# An antibody interface on PilX

The surface covered by this antibody combined an alanine- and glycine-rich stretch of loop and short helix with neighbouring strands bearing threonine, asparagine, glutamine and aspartate. It belonged to the type 4 fimbrial biogenesis protein PilX N-terminal domain-containing protein of a Deltaproteobacteria bacterium. Every structure here was predicted, and every binding outcome was computed from those models rather than measured.

Target sequence: MTAIGLLSIVLLGTAVGADRATRFTEYSKTAATALTLVQDESEQLMAAAAGSAALAAGAHGDASNPITSTGAAGGTYTRTWTVTSNSPTAGLLSINVQVAWNLYGSDYNVNQVVIRCTSAC

Starting antibody Fv: VH: EVQLVESGGGLVQPGGSLRLSCVASGFNIRYYWMNWVRQAPGKGLEWLSYIDVAGTIIYYADSVKGRFTISRDNAKNSMYLQMNSLRAEDTAVYYCVRITFTNTDYGTVPKMDSWGQGTLVTVSS VL: DIVMTQSPLSLPVTPGEPASISCRSSQSLLDGGVTLLDWYLQKPGQSPQLLIYLASNRESGVPDRFSGSGSGTDFTLKISRVEAEDVGVYYCMQLRPPYTFGQGTRLEIK

This is the structural model for those sequences.
């Protein structure tokens, strides 16, 4: 009785630990994907020509949302960005690029703020 | 079919509080930015606030900043507007509005493509 | 804030005749070749519905008698032949936050 009880406690503890490790691994993979999508858009926005519509003040987003890990339609990631003119100071744009996703019923997001000149520096 | 249904409107005294709800159907709100827009009786439209998909990027019109709080619950497919310190000028029909993004040659821009039926808020002593 | 000014504020129209509604912004709405202006119609007893987005693009289900034009600060909504179902209040709206609407133009059949 006592030896069976101790074994059951150890097996239950091991199973809980393995399940949590699996969930952390999937979170890490989806977070890494989300960060790649954020970085990809940030780089495009930093390279965009001055006066591009993607750099207009206000909200923007992929038209294909929700997107896959490669940016194609039919995925689970939502990529948007917000442009603030004259931020942090006159002549600059602050751009917040966000990717949001849902994993195991929980909502997650990552953001990156990049700053560029409104026009050629 | 995309539908937005507002609720929670009613009569409230000045200085009071009220919470509006918007329930979406026919689409998953988690993929869309959302707005609140209001219309005083016999008057024009006034945009109030938007909220991003994550509930972390929020913008308010000056007329309501500090008094109103937009929020969302993606699991319930719902958006909310908490209205505090209500004034007579807040009397209006309140609309829940969805944002989508449209491709152009030079990037994407927002479009307010779906509006709810509205819920009436009356602030009167 | 960008101020949006519509004219006329009231527009009585004979059925079958054209109608034209003007909207002017206090700042240019042209960004990167894109004009950040939408048009809405609010029919009596209804919520607003999108008619024209980005100055000239007709929303799905909107009859082709509706057209939009303009850039910079001056914009026009045209109805080539007004029908009874077209009555209501027309609003222009600009898309730089904070978003702002014109005062509205009430279209009526005379």
């Amino acid at each position: 009785m006592t030896a069976i009880g101790l074994l059951s406690i150890v097996l239950l503890g091991t199973a809980v630990g393995a399940d949590r490790a699996t969930r952390f691994t999937e979170y890490s993979k989806t977070a890494a994907t989300a960060l790649t999508l954020v970085q990809d858009e940030s780089e495009q926005l930093m390279a965009a020509a001055a006066g591009s519509a993607a750099l207009a003040a206000g909200a923007h987003g992929d038209a294909s949302n929700p997107i896959t890990s490669t940016g194609a339609a039919g995925g689970t990631y939502t990529r948007t960005w917000t442009v603030t003119s004259n931020s942090p100071t006159a002549g600059l744009l602050s751009i917040n690029v966000q990717v949001a996703w849902n994993l195991y019923g929980s909502d997650y997001n990552v953001n990156q703020v990049v700053i560029r000149c409104t026009s050629a520096c | 079919e995309v539908q937005l249904v507002e609720s929670g409107g009613g009569l409230v005294q000045p200085g009071g509080s009220l919470r509006l709800s918007c329930v979406a159907s026919g689409f998953n709100i988690r993929y869309y930015w959302m707005n609140w827009v209001r219309q005083a009786p016999g008057k024009g439209l006034e945009w109030l606030s938007y909220i991003d998909v994550a509930g972390t990027i929020i913008y308010y019109a000056d007329s309501v900043k500090g008094r109103f709080t937009i929020s969302r619950d993606n699991a319930k497919n719902s958006m909310y507007l908490q209205m505090n310190s209500l004034r007579a000028e807040d009397t209006a029909v309140y609309y829940c509005v969805r944002i989508t993004f449209t491709n152009t040659d030079y990037g994407t821009v927002p479009k307010m493509d779906s509006w709810g039926q509205g819920t009436l808020v009356t602030v009167s002593s | 804030d960008i101020v949006m000014t519509q004219s006329p504020l009231s527009l009585p129209v004979t059925p079958g005749e054209p109608a034209s509604i003007s909207c002017r912004s206090s700042q240019s709405l042209l960004d990167g070749g894109v004009t950040l202006l939408d048009w809405y119609l609010q029919k009596p007893g209804q919520s607003p519905q999108l008619l024209i987005y980005l100055a000239s693009n007709r929303e799905s289900g909107v009859p082709d008698r509706f057209s939009g034009s303009g850039s910079g600060t001056d914009f026009t909504l045209k109805i080539s032949r007004v029908e009874a179902e077209d009555v209501g209040v027309y609003y222009c709206m600009q898309l730089r936050p904070p978003y702002t609407f014109g005062q509205g133009t009430r279209l009526e059949i005379k």

Binder residues carry the label HC (heavy chain) or LC (light chain), and all others belong to the target. Numbering is sequential along each chain. Each round modified the incumbent, the best design so far.

## The heavy-chain loops over the strands

Round 1 combined HC I57L with HC P110N, and predicted affinity fell. HC Ile57 had grazed several target residues, whereas the leucine settled against Asn96. HC position 110 only brushed Ala59 with either side chain. These contacts did not explain the decline, and the starting design remained the incumbent.

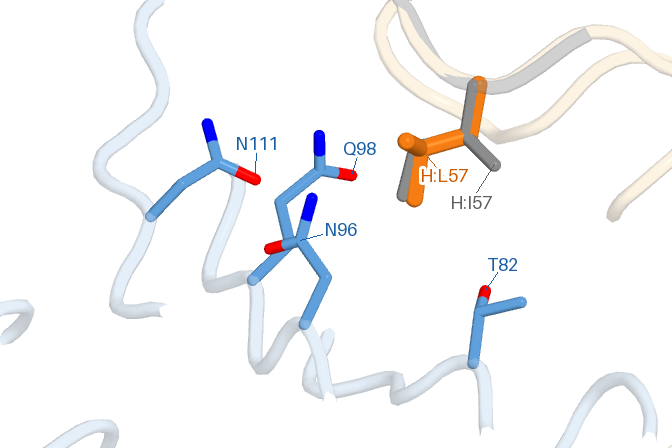
HC I57L is shown near target Thr82, Asn96, Gln98 and Asn111, with the old side chain gray, the new one orange and target residues blue. Throughout, dashed lines are the polar contacts of just the one model drawn; the discussion ignores those that don't recur across predictions.

In round 2, HC I57V, HC F101S and LC L36E had a strongly negative predicted effect. The variant could not be placed reliably on the target, so its contacts were uncertain. HC Phe101 had covered Ala59, His60, Gly61 and Thr80, while the other two residues had made only glancing contact. Losing the ring was a plausible cause, although it was not tested alone.

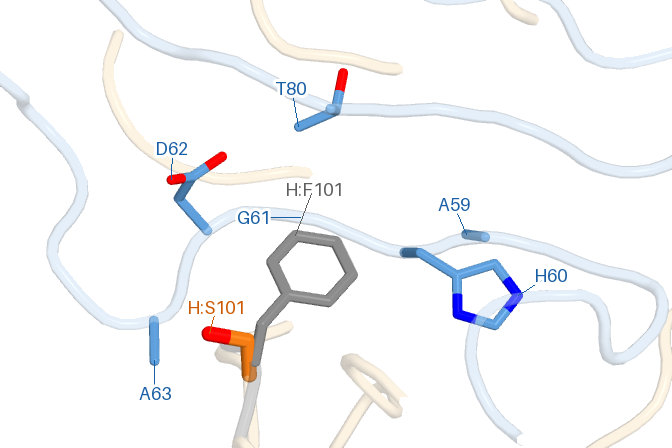
HC F101S is shown near target Ala59 to Ala63 and Thr80, with the variant laid onto the earlier design's pose.

## The light chain around target Gly51

Round 3 introduced HC I29F and LC G32Q, and predicted affinity rose, so both were carried forward. LC Gly32 had made a backbone-to-backbone hydrogen bond with Gly51. The glutamine bonded to the backbones of Gly51 and Thr118 and lay against Gly51, Leu55 and Ala56. Amide side chains suit exposed backbone, which may explain the gain. HC position 29 had no stable target contact before or after, but an indirect contribution remained possible.

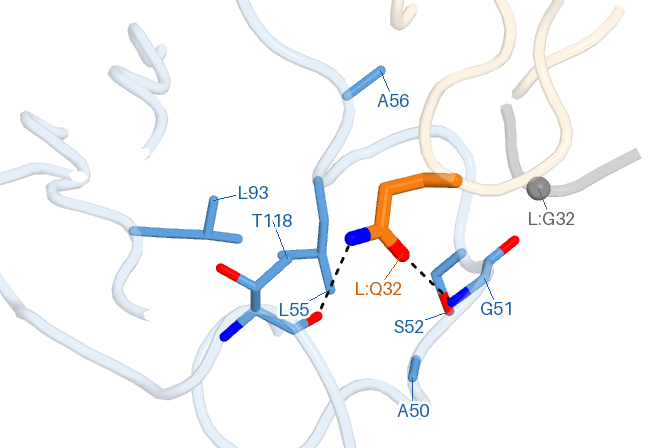
LC G32Q is shown among target residues including Gly51, Leu55, Ala56 and Thr118.

With HC T56S, LC Q32G and LC V34Y, round 4 underperformed the incumbent by a wide margin in silico. HC Ser56 kept the hydrogen bond to Gln98, and LC Tyr34 still rested on Ala53. The restored glycine, however, merely skimmed Gly51 to Ala53. Loss of the glutamine's contacts was the likeliest explanation, without clearing the other substitutions.

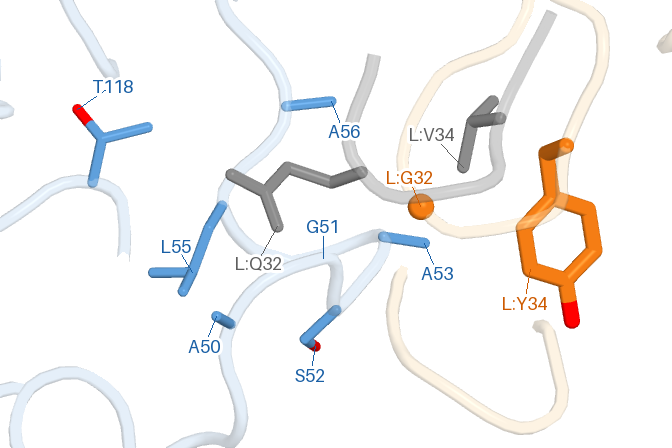
LC Q32G and LC V34Y are shown near target Ala50 to Ala53, Leu55, Ala56 and Thr118.

## The strand face and its borders

HC W33N stood alone in round 5, and predicted affinity fell sharply. The tryptophan had packed against Ala59 and Thr80, while the asparagine scarcely reached Thr80. HC Tyr50 picked up contact with Ala59, and HC Ile57 lost its packing against Gln98. The methyl groups of this alanine and threonine patch probably needed a larger, less polar partner.

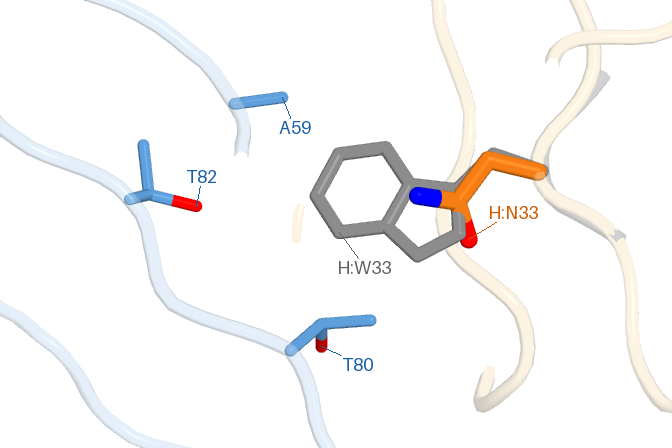
HC W33N is shown beside target Ala59, Thr80 and Thr82.

Round 6 tested HC R30T, with a strongly negative predicted effect. The arginine had lain against target Asn102 and formed a salt bridge with Asp107. Threonine held no lasting contact, and HC Thr108 also lost its backbone hydrogen bond to His60. A short, neutral side chain apparently could replace neither the reach nor the charge.

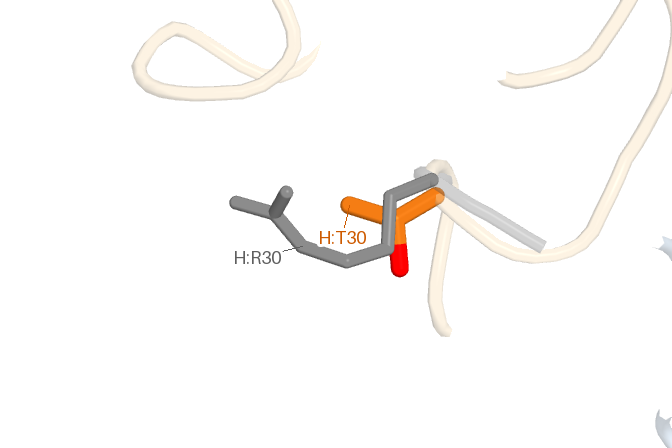
HC R30T is shown with the old binder laid onto the new pose and no target residue close enough to be drawn.

The substitution in round 7 was LC L36I, and predicted affinity dropped steeply. Leucine had lightly touched Ala57, and isoleucine made no consistent contact, while LC Gln32 gained a backbone hydrogen bond with Ala53. These small differences did not account for so large a loss. Branching nearer the backbone may have disturbed the binder's loop.

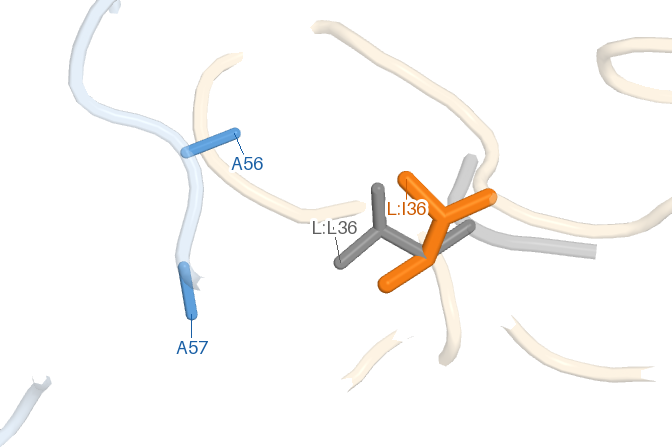
LC L36I is shown near target Ala56 and Ala57.

HC D52I, in round 8, greatly underperformed in silico. The aspartate had accepted a hydrogen bond from Gln98, which an isoleucine side chain cannot do. Losing that polar partner was a reasonable explanation, but the variant had no dependable modelled pose in which to check it.

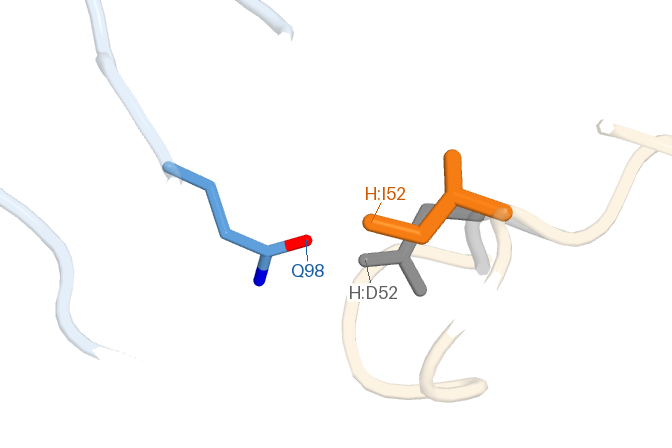
HC D52I is shown beside target Gln98.

## Around the short helix

Round 9 brought together HC Y31M, HC Y106K and LC R96P, and the predicted effect was negative. HC Met31 preserved packing against Pro66. HC Lys106 grazed Ala54, where the incumbent's tyrosine had held no stable contact. LC Pro96 gave up faint contacts with Ala57 and Ser85, while LC Leu36 gained packing against Ala56. No single change clearly explained the result.

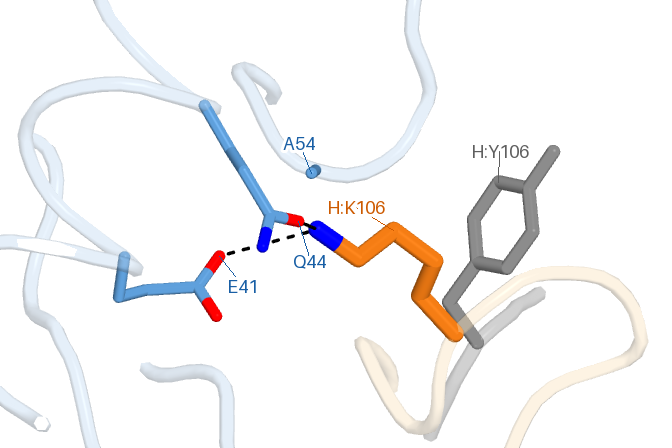
HC Y106K is shown with target Glu41, Gln44 and Ala54.

In round 10, LC D31Y raised predicted affinity and became part of the incumbent. The aspartate had touched Ala56 and bonded to the backbone of Ala57, whereas the tyrosine covered both Ala53 and Ala56. A broad ring probably suited these alanines better than a charged group. Other contacts shifted too: HC Tyr106 gained a backbone hydrogen bond to Ser52, and LC Gln32 gained packing there while losing its Gly51 hydrogen bond and Leu55 contact.

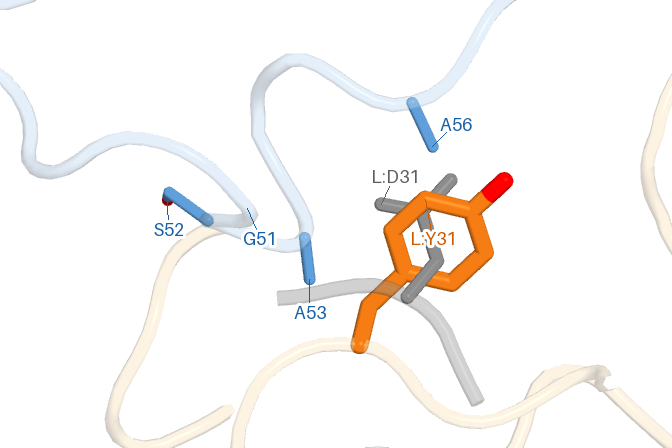
LC D31Y is shown near target Gly51, Ser52, Ala53 and Ala56, with the old binder laid onto the new pose.

## The heavy chain across strands and helix

Round 11 paired HC V53Q with HC F101L, and predicted affinity fell far below the incumbent's. HC Val53 had rested on Thr78, and HC Phe101 on Ala59 to Gly61 and Thr80. No trustworthy pose emerged for the variant. As in round 2, this suggested that a flat ring suited that strand, though the accompanying substitution could also have been responsible.

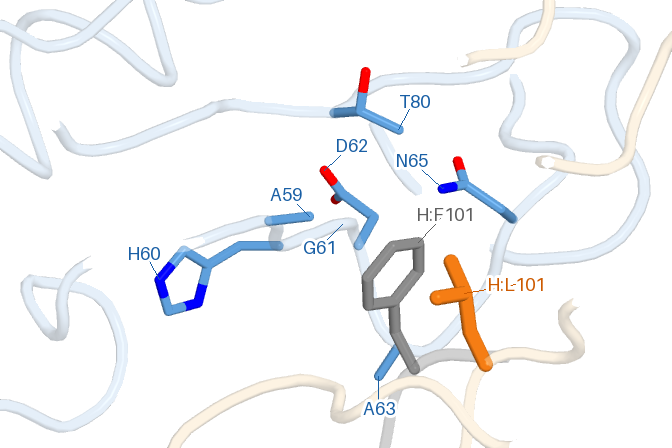
HC F101L is shown near target Ala59 to Ala63, Asn65 and Thr80.

Carrying HC W33F, HC D52N and HC Y106G, round 12 outperformed the incumbent in silico and replaced it. HC Phe33 retained packing against Ala59 and Thr80, and HC Asn52 still bonded to Gln98. HC Gly106 kept backbone hydrogen bonds with Ala53 and Ala54 but lost the one to Ser52.

Elsewhere, HC Ile57 gained packing against Asn96 and LC Tyr31 against Ser52, while HC Asn74 lost its bond to Asp107 and HC Phe101 its Thr80 contact. Similar interactions with less bulk and charge may have improved the fit, but no substitution could be credited individually.

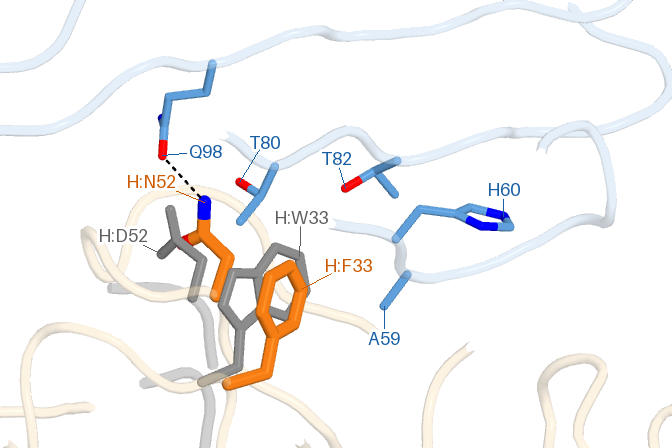
HC W33F and HC D52N are shown with target Ala59, His60, Thr80, Thr82 and Gln98.

For HC T56F and HC G106P in round 13, the predicted effect was negative. HC Phe56 exchanged the hydrogen bond to Gln98 for packing against Gln98, Asn109 and Asn111. HC Pro106, which has no backbone NH and restricts loop shape, lost the bonds with Ala53 and Ala54. Either loss of hydrogen bonding could have outweighed the added packing.

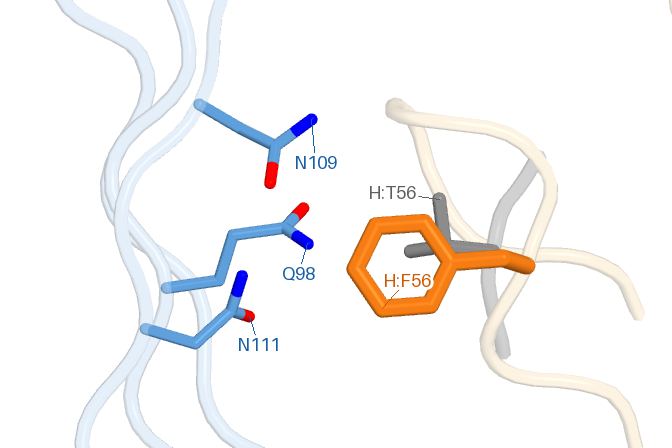
HC T56F is shown beside target Gln98, Asn109 and Asn111.

Round 14 combined HC R30Y and HC T102Y, and predicted affinity fell markedly. HC Tyr30 still lay against target Asn102 but formed no salt bridge with Asp107. HC position 102 only brushed Ala63 before and after. Together with round 6, this suggested that the arginine's charge mattered beyond its packing.

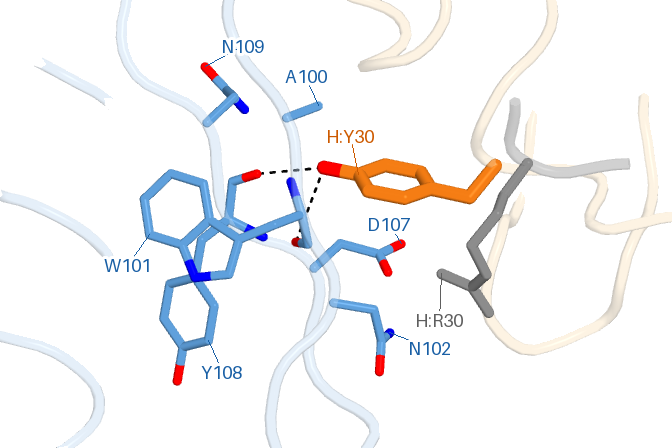
HC R30Y is shown near target Ala100 to Asn102 and Asp107 to Asn109.

## Both chains along target Gly51 to Ala59

HC G106L and LC Y31M, in round 15, underperformed heavily in silico. HC Leu106 kept the backbone bond with Ala54 but traded the one with Ala53 for a bond to Ser52. LC Met31 touched Gly51 and Ala56, where the tyrosine had covered Ser52, Ala53 and Ala56. Both positions thus released Ala53, a possible cause of the loss.

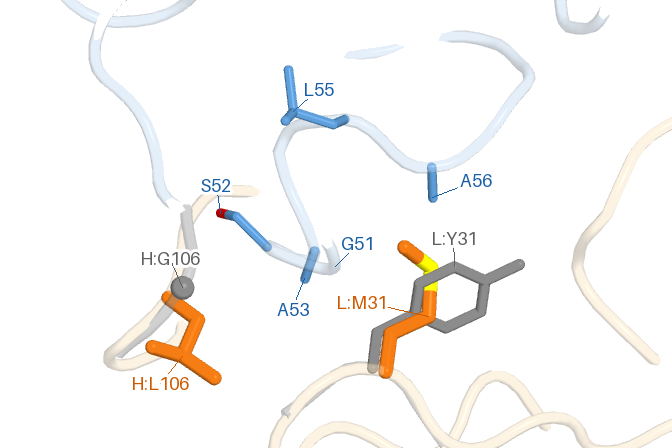
LC Y31M and HC G106L are shown with target Gly51, Ser52, Ala53, Leu55 and Ala56.

Round 16 introduced HC F33M, HC I57L and LC P97V. Predicted affinity was essentially unchanged, and the incumbent stayed. HC Met33 preserved packing against Ala59 and Thr80, as HC Leu57 did against Thr82 and Asn96. LC Val97 still covered Ala57 and Gly58 and added a backbone bond with Ala57. Such gains may have been offset, since HC Arg30 lost its Asn102 contact and HC Gly106 its Ala53 bond.

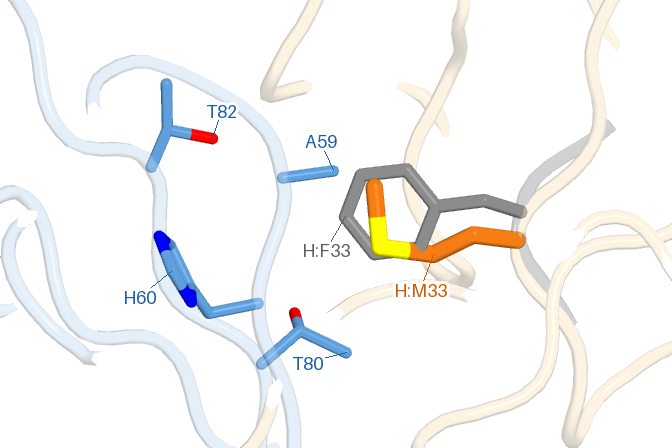
HC F33M is shown beside target Ala59, His60, Thr80 and Thr82.

## The interface as a whole

The best design came from round 12, and its predicted affinity stood far above that of the start. It carried HC I29F, HC W33F, HC D52N, HC Y106G, LC D31Y and LC G32Q, and its interface was modelled with confidence.

Final sequence: VH: EVQLVESGGGLVQPGGSLRLSCVASGFNFRYYFMNWVRQAPGKGLEWLSYINVAGTIIYYADSVKGRFTISRDNAKNSMYLQMNSLRAEDTAVYYCVRITFTNTDGGTVPKMDSWGQGTLVTVSS VL: DIVMTQSPLSLPVTPGEPASISCRSSQSLLYQGVTLLDWYLQKPGQSPQLLIYLASNRESGVPDRFSGSGSGTDFTLKISRVEAEDVGVYYCMQLRPPYTFGQGTRLEIK

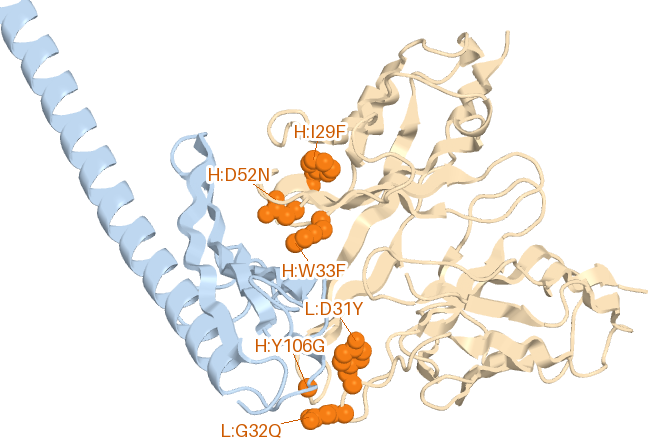
The whole final complex is shown with the target pale blue, the binder pale orange and side chains that differ from the start as orange spheres.

On the target's strands, the predictions favored arginine at HC 30 opposite Asp107, and hydrogen-bonding side chains at HC 52 and HC 56 around Gln98. They favored a sizeable hydrophobic residue at HC 33 over Ala59 and Thr80, where tryptophan, phenylalanine and methionine all maintained packing. Phenylalanine at HC 101 also appeared worth keeping, although that evidence came only from combined substitutions.

Along the loop and short helix, they favored tyrosine at LC 31 over Ala53 and Ala56. Less directly, they supported glutamine at LC 32 reaching the target backbone, and a residue such as glycine at HC 106 whose backbone could bond with both Ala53 and Ala54.

The predictions argued against removing the charge at HC 30, placing a small polar residue at HC 33, making the partners of Gln98 hydrophobic, and even exchanging LC Leu36 for isoleucine. Overall, they favored broad nonpolar cover for the target's small side chains, with its polar groups and exposed backbone kept paired.